Designing a nanobody against phosphoglycerate mutase

The nanobody covers a patch made of a helix, the loop after it and the start of a strand on 2,3-diphosphoglycerate-dependent phosphoglycerate mutase from Lactobacillaceae. Every structure and outcome here is computed, and none is measured.

Target sequence: MKTVTVYLVRHGQTYFNRYNRMQGWSDSPLTPKGIADAHTAGKRLQSITFDHCYSSDRGRAIHTAEILLSHNINTHIPFSQTELFREEFYGYFEGEDAGKTWVFAGSSHGTKTYEDIIKEYSLDATKDFLNEVDATGDAESATEYWTRLAKGFKWLREQARDGDKVLMVSHGTTIRSIVDKFGEKKFDIMHSPLNGSITTIQLTEEGITVLDYNNSEGDIPE

Starting nanobody: EVQLVESGGGLVQPGGSLRLSCAASGFDFSKAYLSWVRQAPGKGLEWIGRIFRSGVTQYNPSLKSLVTISRDNSKNTLYLQMNSLRAEDTATYYCAKIRPGYVAGDDFEYYEYWGQGTTVTVSS

In silico complex, binder last:
Amino acid sequence: MKTVTVYLVRHGQTYFNRYNRMQGWSDSPLTPKGIADAHTAGKRLQSITFDHCYSSDRGRAIHTAEILLSHNINTHIPFSQTELFREEFYGYFEGEDAGKTWVFAGSSHGTKTYEDIIKEYSLDATKDFLNEVDATGDAESATEYWTRLAKGFKWLREQARDGDKVLMVSHGTTIRSIVDKFGEKKFDIMHSPLNGSITTIQLTEEGITVLDYNNSEGDIPE
Amino acid sequence: EVQLVESGGGLVQPGGSLRLSCAASGFDFSKAYLSWVRQAPGKGLEWIGRIFRSGVTQYNPSLKSLVTISRDNSKNTLYLQMNSLRAEDTATYYCAKIRPGYVAGDDFEYYEYWGQGTTVTVSS
Repeated sequence: MKTVTVYLVRHGQTYFNRYNRMQGWSDSPLTPKGIADAHTAGKRLQSITFDHCYSSDRGRAIHTAEILLSHNINTHIPFSQTELFREEFYGYFEGEDAGKTWVFAGSSHGTKTYEDIIKEYSLDATKDFLNEVDATGDAESATEYWTRLAKGFKWLREQARDGDKVLMVSHGTTIRSIVDKFGEKKFDIMHSPLNGSITTIQLTEEGITVLDYNNSEGDIPE
Repeated sequence: EVQLVESGGGLVQPGGSLRLSCAASGFDFSKAYLSWVRQAPGKGLEWIGRIFRSGVTQYNPSLKSLVTISRDNSKNTLYLQMNSLRAEDTATYYCAKIRPGYVAGDDFEYYEYWGQGTTVTVSS
């Protein structure tokens, strides 16, 4: 059975993170703290021999990946980008104040915050609630979102060989959603992964196993 | 057509400093990963370092204290600053464009375009 280990890293802090703005397909630069945290993550990963590195095609993910790669003792790691592991697309709400956006999305469902929607409904419901109130129809529904990520995992399985170690720089909600779906309720998904944290999963032809979530300080599992 | 043209080489005294330039054309410089590589007379290629599109750098550990690589995307130009030059730094210096999808390092098969080089002589 083919087994691939994927080290998911949430990109470093950006200005939109600091300002609490919706940031899916929109993009803002890494902050000085985001750059520093990416360097720290790079040092923590420096001795792992990755067979390939991917990032989403968003600038914040690419910049973080470049910092991670600059620390690795293996200077030959192939690196490419994919649209398939982007953050959720928030449609019309890209760049908006996140607090106000989630009040708006949750109001007809009796919730006041993103966290309340997750608690009272689900993380997938946050996607459908936002899609419901996006008059353009552009925000990803849960079905559209998982269709895209399923294509991403299929593509990743096709690229990788048995025993490969893959570094993937992706996004907070994407990593959180993967852990929520496949983590068998063993992990605290009520908190987003920290910027620069490492989440470890295993891909097999039969499924996805979550080994660790939101690791910013400890030993990184294999 | 892709062109990489190095300049700024010449004769320099030991202990001196030199800044090399590489003018690029024929591709989107702002998205390219690039390296400096040198070849001393009678020797093989030696990777100096690379620069990612963001400006992040990684250097050959043996040269890290002596060199700085930078880029100016508004001028499509790559730079190599060398300090405290020694006789063993006498070489032809090349800029090279890394093949998309790779970071290359000292694996020279992953470089798709090379400049003609500029010669630096450090006289003792």

The binder's CDR1 and CDR2 loops meet the target helix around E66, while CDR3 lies along target residues H76 to F79. Each variant is built from the current lead, initially the starting design, and compared with it.

1. Problem: What does V56->N in the binder's CDR2 do? Solution: It is strongly disfavored by the calculation. V56 rests against target E66 and I67, whereas the asparagine variant has no reliable placement. A polar amide probably makes a poor partner for the hydrocarbon side chain of I67.

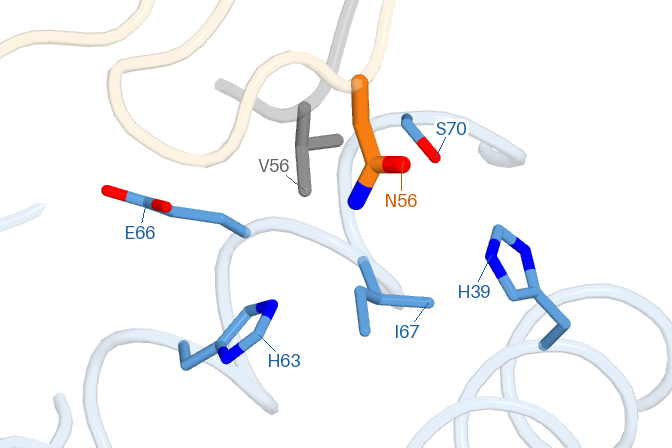
V56->N near target H63, E66, I67 and S70, with the old side chain gray, the new one orange and target residues blue. Dashes in these pictures mark polar contacts in a single prediction; the text counts only contacts that most of the models share.

2. Problem: How does S54->D, also in CDR2, fare? Solution: The variant is far inferior by the score. Binder S54 touches target H63 and hydrogen-bonds to target E66 through both backbone and side chain. With aspartate the docking becomes uncertain, plausibly because its negative charge repels the glutamate.

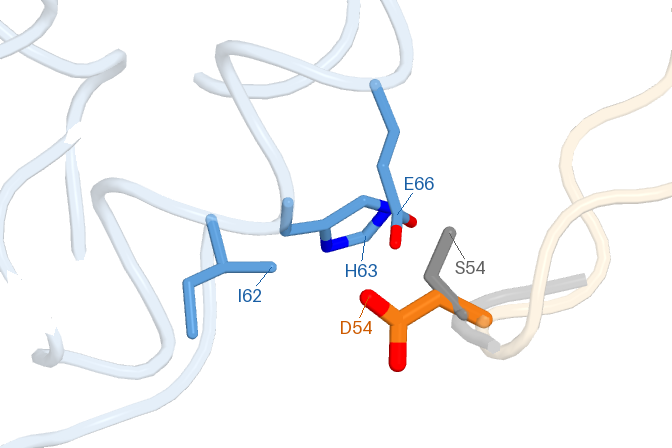
S54->D beside target I62, H63 and E66.

3. Problem: What follows from G101->E in CDR3? Solution: The calculation disfavors it. The backbone of binder G101 hydrogen-bonds to that of target F79, and with glutamate no dependable complex emerges. Such a close approach of main chains may leave little room for a side chain.

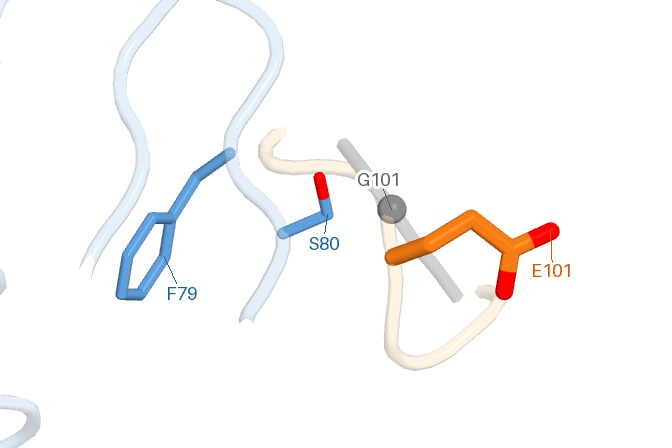
G101->E with target F79 and S80.

4. Problem: How does F52->E in CDR2 compare with the current lead? Solution: It is far inferior by the score. The binder's F52 ring lies against target E66 and L69, while the variant cannot be placed with confidence. Glutamate likely removes a broad nonpolar surface and sets a like charge beside E66.

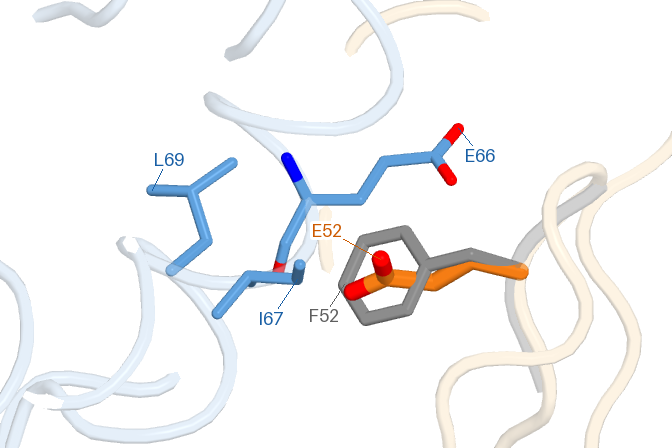
F52->E, laid onto the earlier design's pose, with target E66, I67 and L69.

5. Problem: What happens when Y33->K in CDR1 accompanies D107->S in CDR3? Solution: The pair is heavily disfavored by the calculation. Binder Y33 hydrogen-bonds to target E66 and leans on E66 and F79, while binder D107 touches target H76. The variant's position is unresolved. Lysine could in principle pair with E66 but may not replace the ring's packing, although neither mutation can be blamed alone.

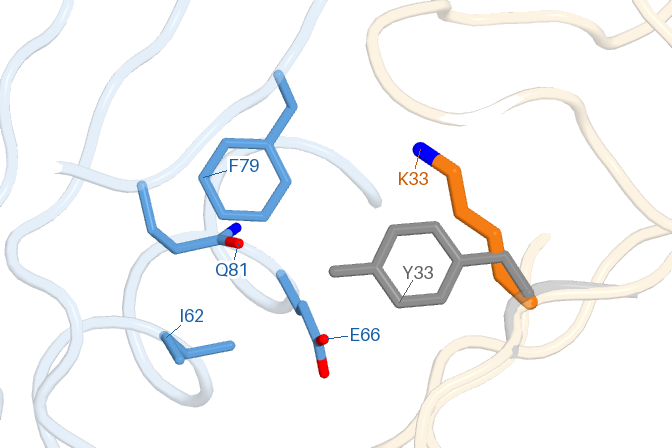
Y33->K, overlaid on the earlier design's pose, with target I62, E66, F79 and Q81.

6. Problem: What is the effect of Y111->F in CDR3? Solution: The variant is about level by the score and is not kept. Neither ring makes lasting contact with the target, so the hydroxyl seems to matter little. Binder F52 picks up a contact with target S70, with no evident benefit.

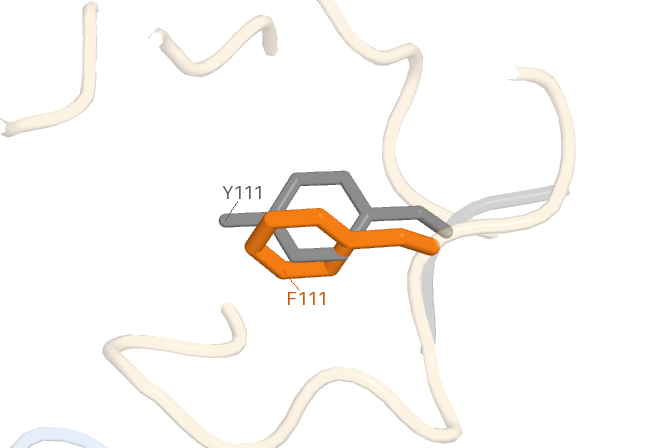
Y111->F, with no target residue close enough to draw.

7. Problem: How do Y33->N in CDR1 and Y102->W in CDR3 fare together? Solution: The calculation strongly disfavors them. In the current lead, Y33 engages target E66 and F79, and Y102 sits against target P78. The variant has no trustworthy docking. Asparagine may be too short or tryptophan too bulky, and the pair cannot separate these explanations.

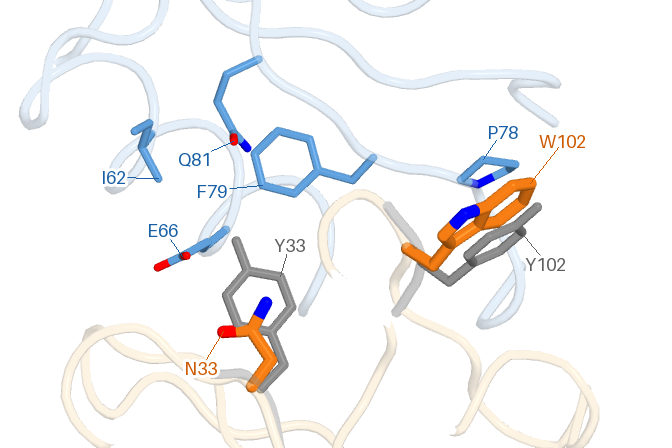
Y33->N and Y102->W with target I62, E66, P78, F79 and Q81.

8. Problem: What comes of R53->Q in CDR2 with A104->S in CDR3? Solution: This variant is superior by the score and becomes the current lead. Before and after, binder position 53 only grazes target I62 and E66, and position 104 only grazes target T75 and H76. Elsewhere, binder V103 gains packing with target L69 and a backbone hydrogen bond with target I77, while binder Q58 loses its bond to the backbone of target N72. CDR3 may be better seated, but neither mutation can take sole credit.

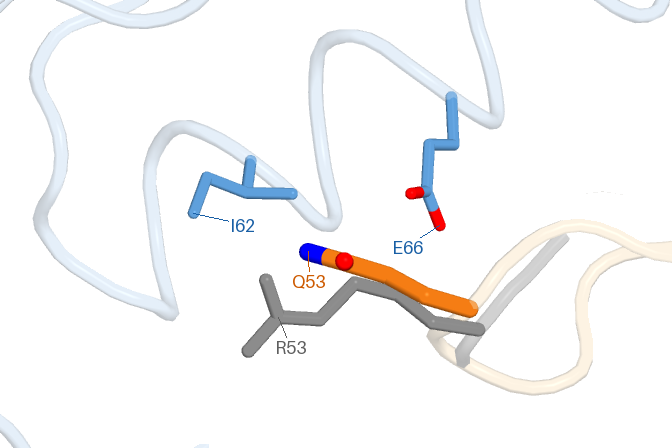
R53->Q near target I62 and E66.

9. Problem: What does V56->I do in CDR2? Solution: It is sharply disfavored by the calculation. Valine's fit against target E66 and I67 gives way to an uncertain placement of the binder. Isoleucine is also nonpolar and just one carbon larger, which suggests that space here is tight.

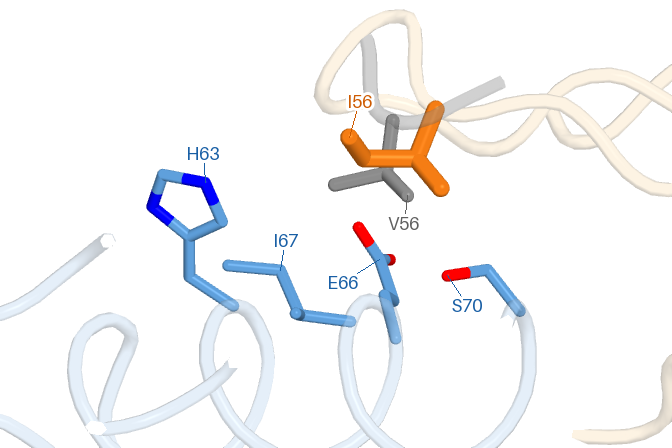
V56->I with target H63, E66, I67 and S70.

10. Problem: How does K31->G in CDR1 fare? Solution: The calculation favors it, and it joins the current lead. Neither residue holds a steady contact with the target. Elsewhere, binder Y102 now touches target H76 and binder S104 hydrogen-bonds to it, while binder V56 loses touch with target E66. The effect appears indirect, and the contacts do not show how it arises.

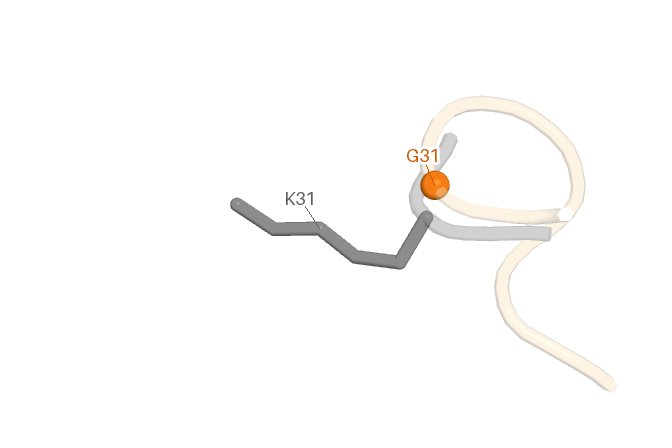
K31->G, with no target residue near enough to appear.

11. Problem: What results from D107->N in CDR3? Solution: The variant is superior by the score and is carried forward. Both side chains lie against target H76, and binder F52 loses its contact with target L69, so contacts alone do not explain the gain. Asparagine keeps the shape while dropping the charge, which may be less costly to shield from water.

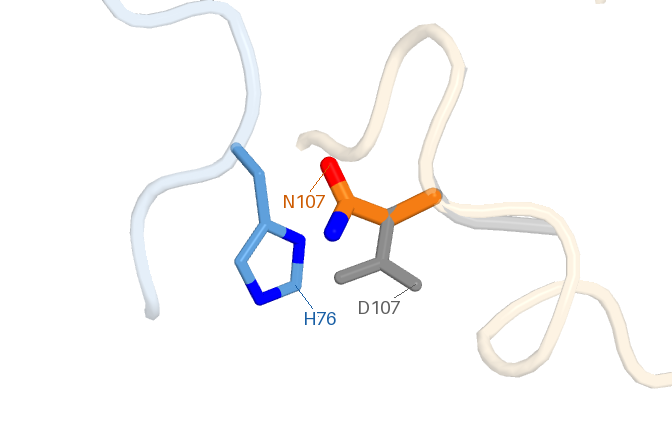
D107->N beside target H76.

12. Problem: How does V56->L in CDR2 compare? Solution: By the score it is far inferior. The current lead's V56 nestles against target I67, but the leucine variant finds no convincing position. Taken with asparagine and isoleucine, this points to a site that needs a side chain both small and nonpolar.

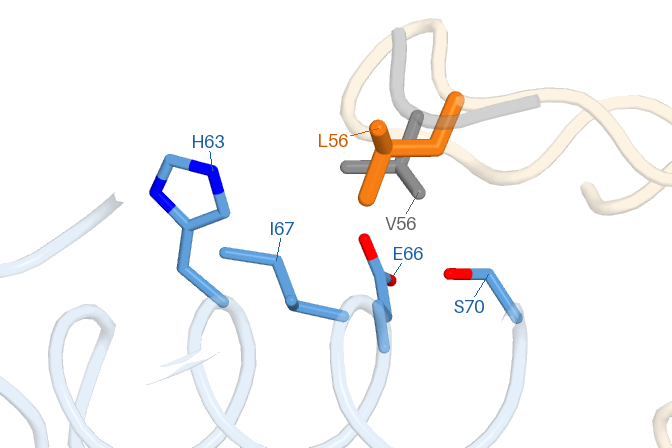
V56->L with target H63, E66, I67 and S70.

13. Problem: What happens with R50->Y in CDR2 plus N107->S in CDR3? Solution: The calculation strongly disfavors the combination. Binder R50 lies against target T75 and hydrogen-bonds to its backbone, whereas tyrosine hardly meets it. Serine likewise only brushes target H76. Binder F52 trades target S70 for L69, and target E66 loses its packing with binder Y33 and its bond to the backbone of binder S54. Losing arginine's long, hydrogen-donating side chain may unsettle the interface, though serine may contribute too.

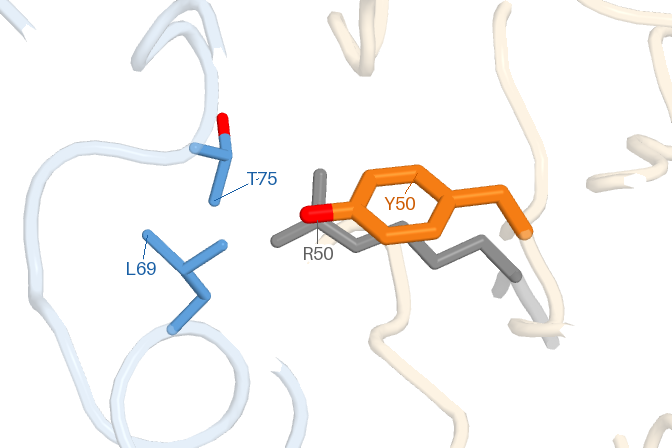
R50->Y with target L69 and T75.

14. Problem: What do Y102->G and N107->Y, both in CDR3, do together? Solution: The variant is inferior by the score. Binder Y102 covers target H76 and P78, while glycine scarcely reaches P78. The new Y107 keeps contact with target H76. Binder W47, F52 and Q58 gain contacts, but binder R50, F52 and S54 lose packing with target T75, S70 and H63, respectively. The missing ring at 102 is a plausible cause, though it is not tested alone.

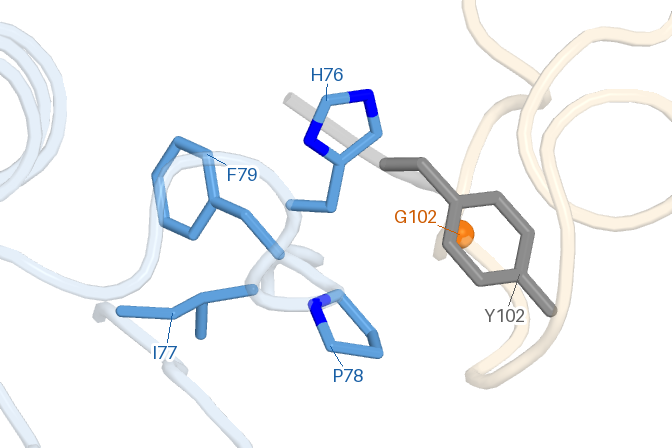
Y102->G with target H76, I77, P78 and F79.

15. Problem: What is the effect of S104->M in CDR3? Solution: It is heavily disfavored by the calculation. Serine's hydrogen bond to target H76 is replaced by methionine resting on target P78, and the binder shifts. Binder Q58 gains contacts with target L69 and T75, but binder R50 and F52 lose packing with target T75 and S70, and the backbone of binder S54 releases target E66. A long nonpolar side chain seems to fit only by displacing the binder.

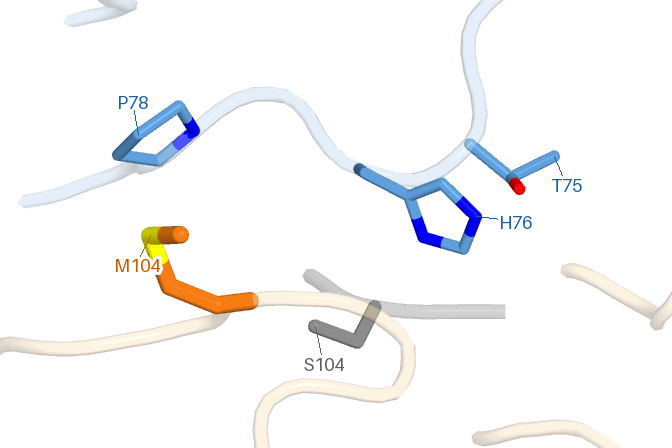
S104->M with target T75, H76 and P78.

The best design overall is variant 11, which carries K31->G, R53->Q, A104->S and D107->N. It is far superior to the start by the score, and its interface is predicted with confidence.

Final sequence: EVQLVESGGGLVQPGGSLRLSCAASGFDFSGAYLSWVRQAPGKGLEWIGRIFQSGVTQYNPSLKSLVTISRDNSKNTLYLQMNSLRAEDTATYYCAKIRPGYVSGDNFEYYEYWGQGTTVTVSS

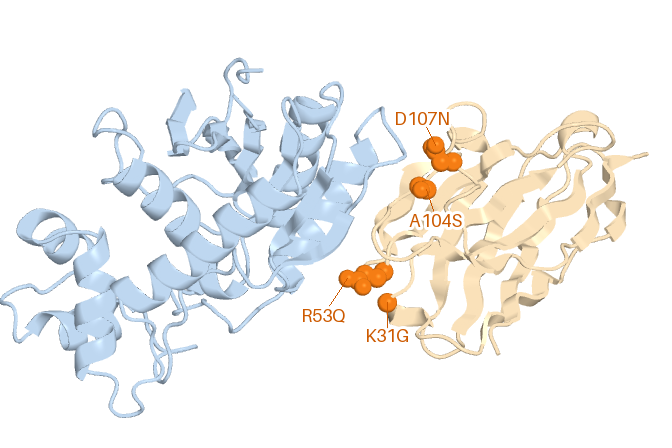
The final complex, with the target pale blue, the binder pale orange and side chains that differ from the start as orange spheres.

Along the target helix, the predictions favor keeping the binder's aromatic Y33 and F52 against target E66, the small hydrogen-bonding S54 beside that glutamate, and the compact, nonpolar V56 on target I67. Along the target loop and strand, they favor binder R50 bonding to the backbone of target T75, and a close-lying CDR3 whose G101, V103 and G105 pair backbone to backbone with target F79, I77 and T75. Target H76 is surrounded by neutral binder side chains: aromatic Y102 and Y110, and polar S104 and N107. The evidence for binder Y33, R50 and Y102 is less direct, since each changes only alongside another mutation.

The predictions disfavor acidic side chains at binder positions 52, 54 and 101, a larger or polar one at 56, and a long nonpolar one at 104. The favored mutations lie at the margins of the interface or outside it, and leave the central side chains in place.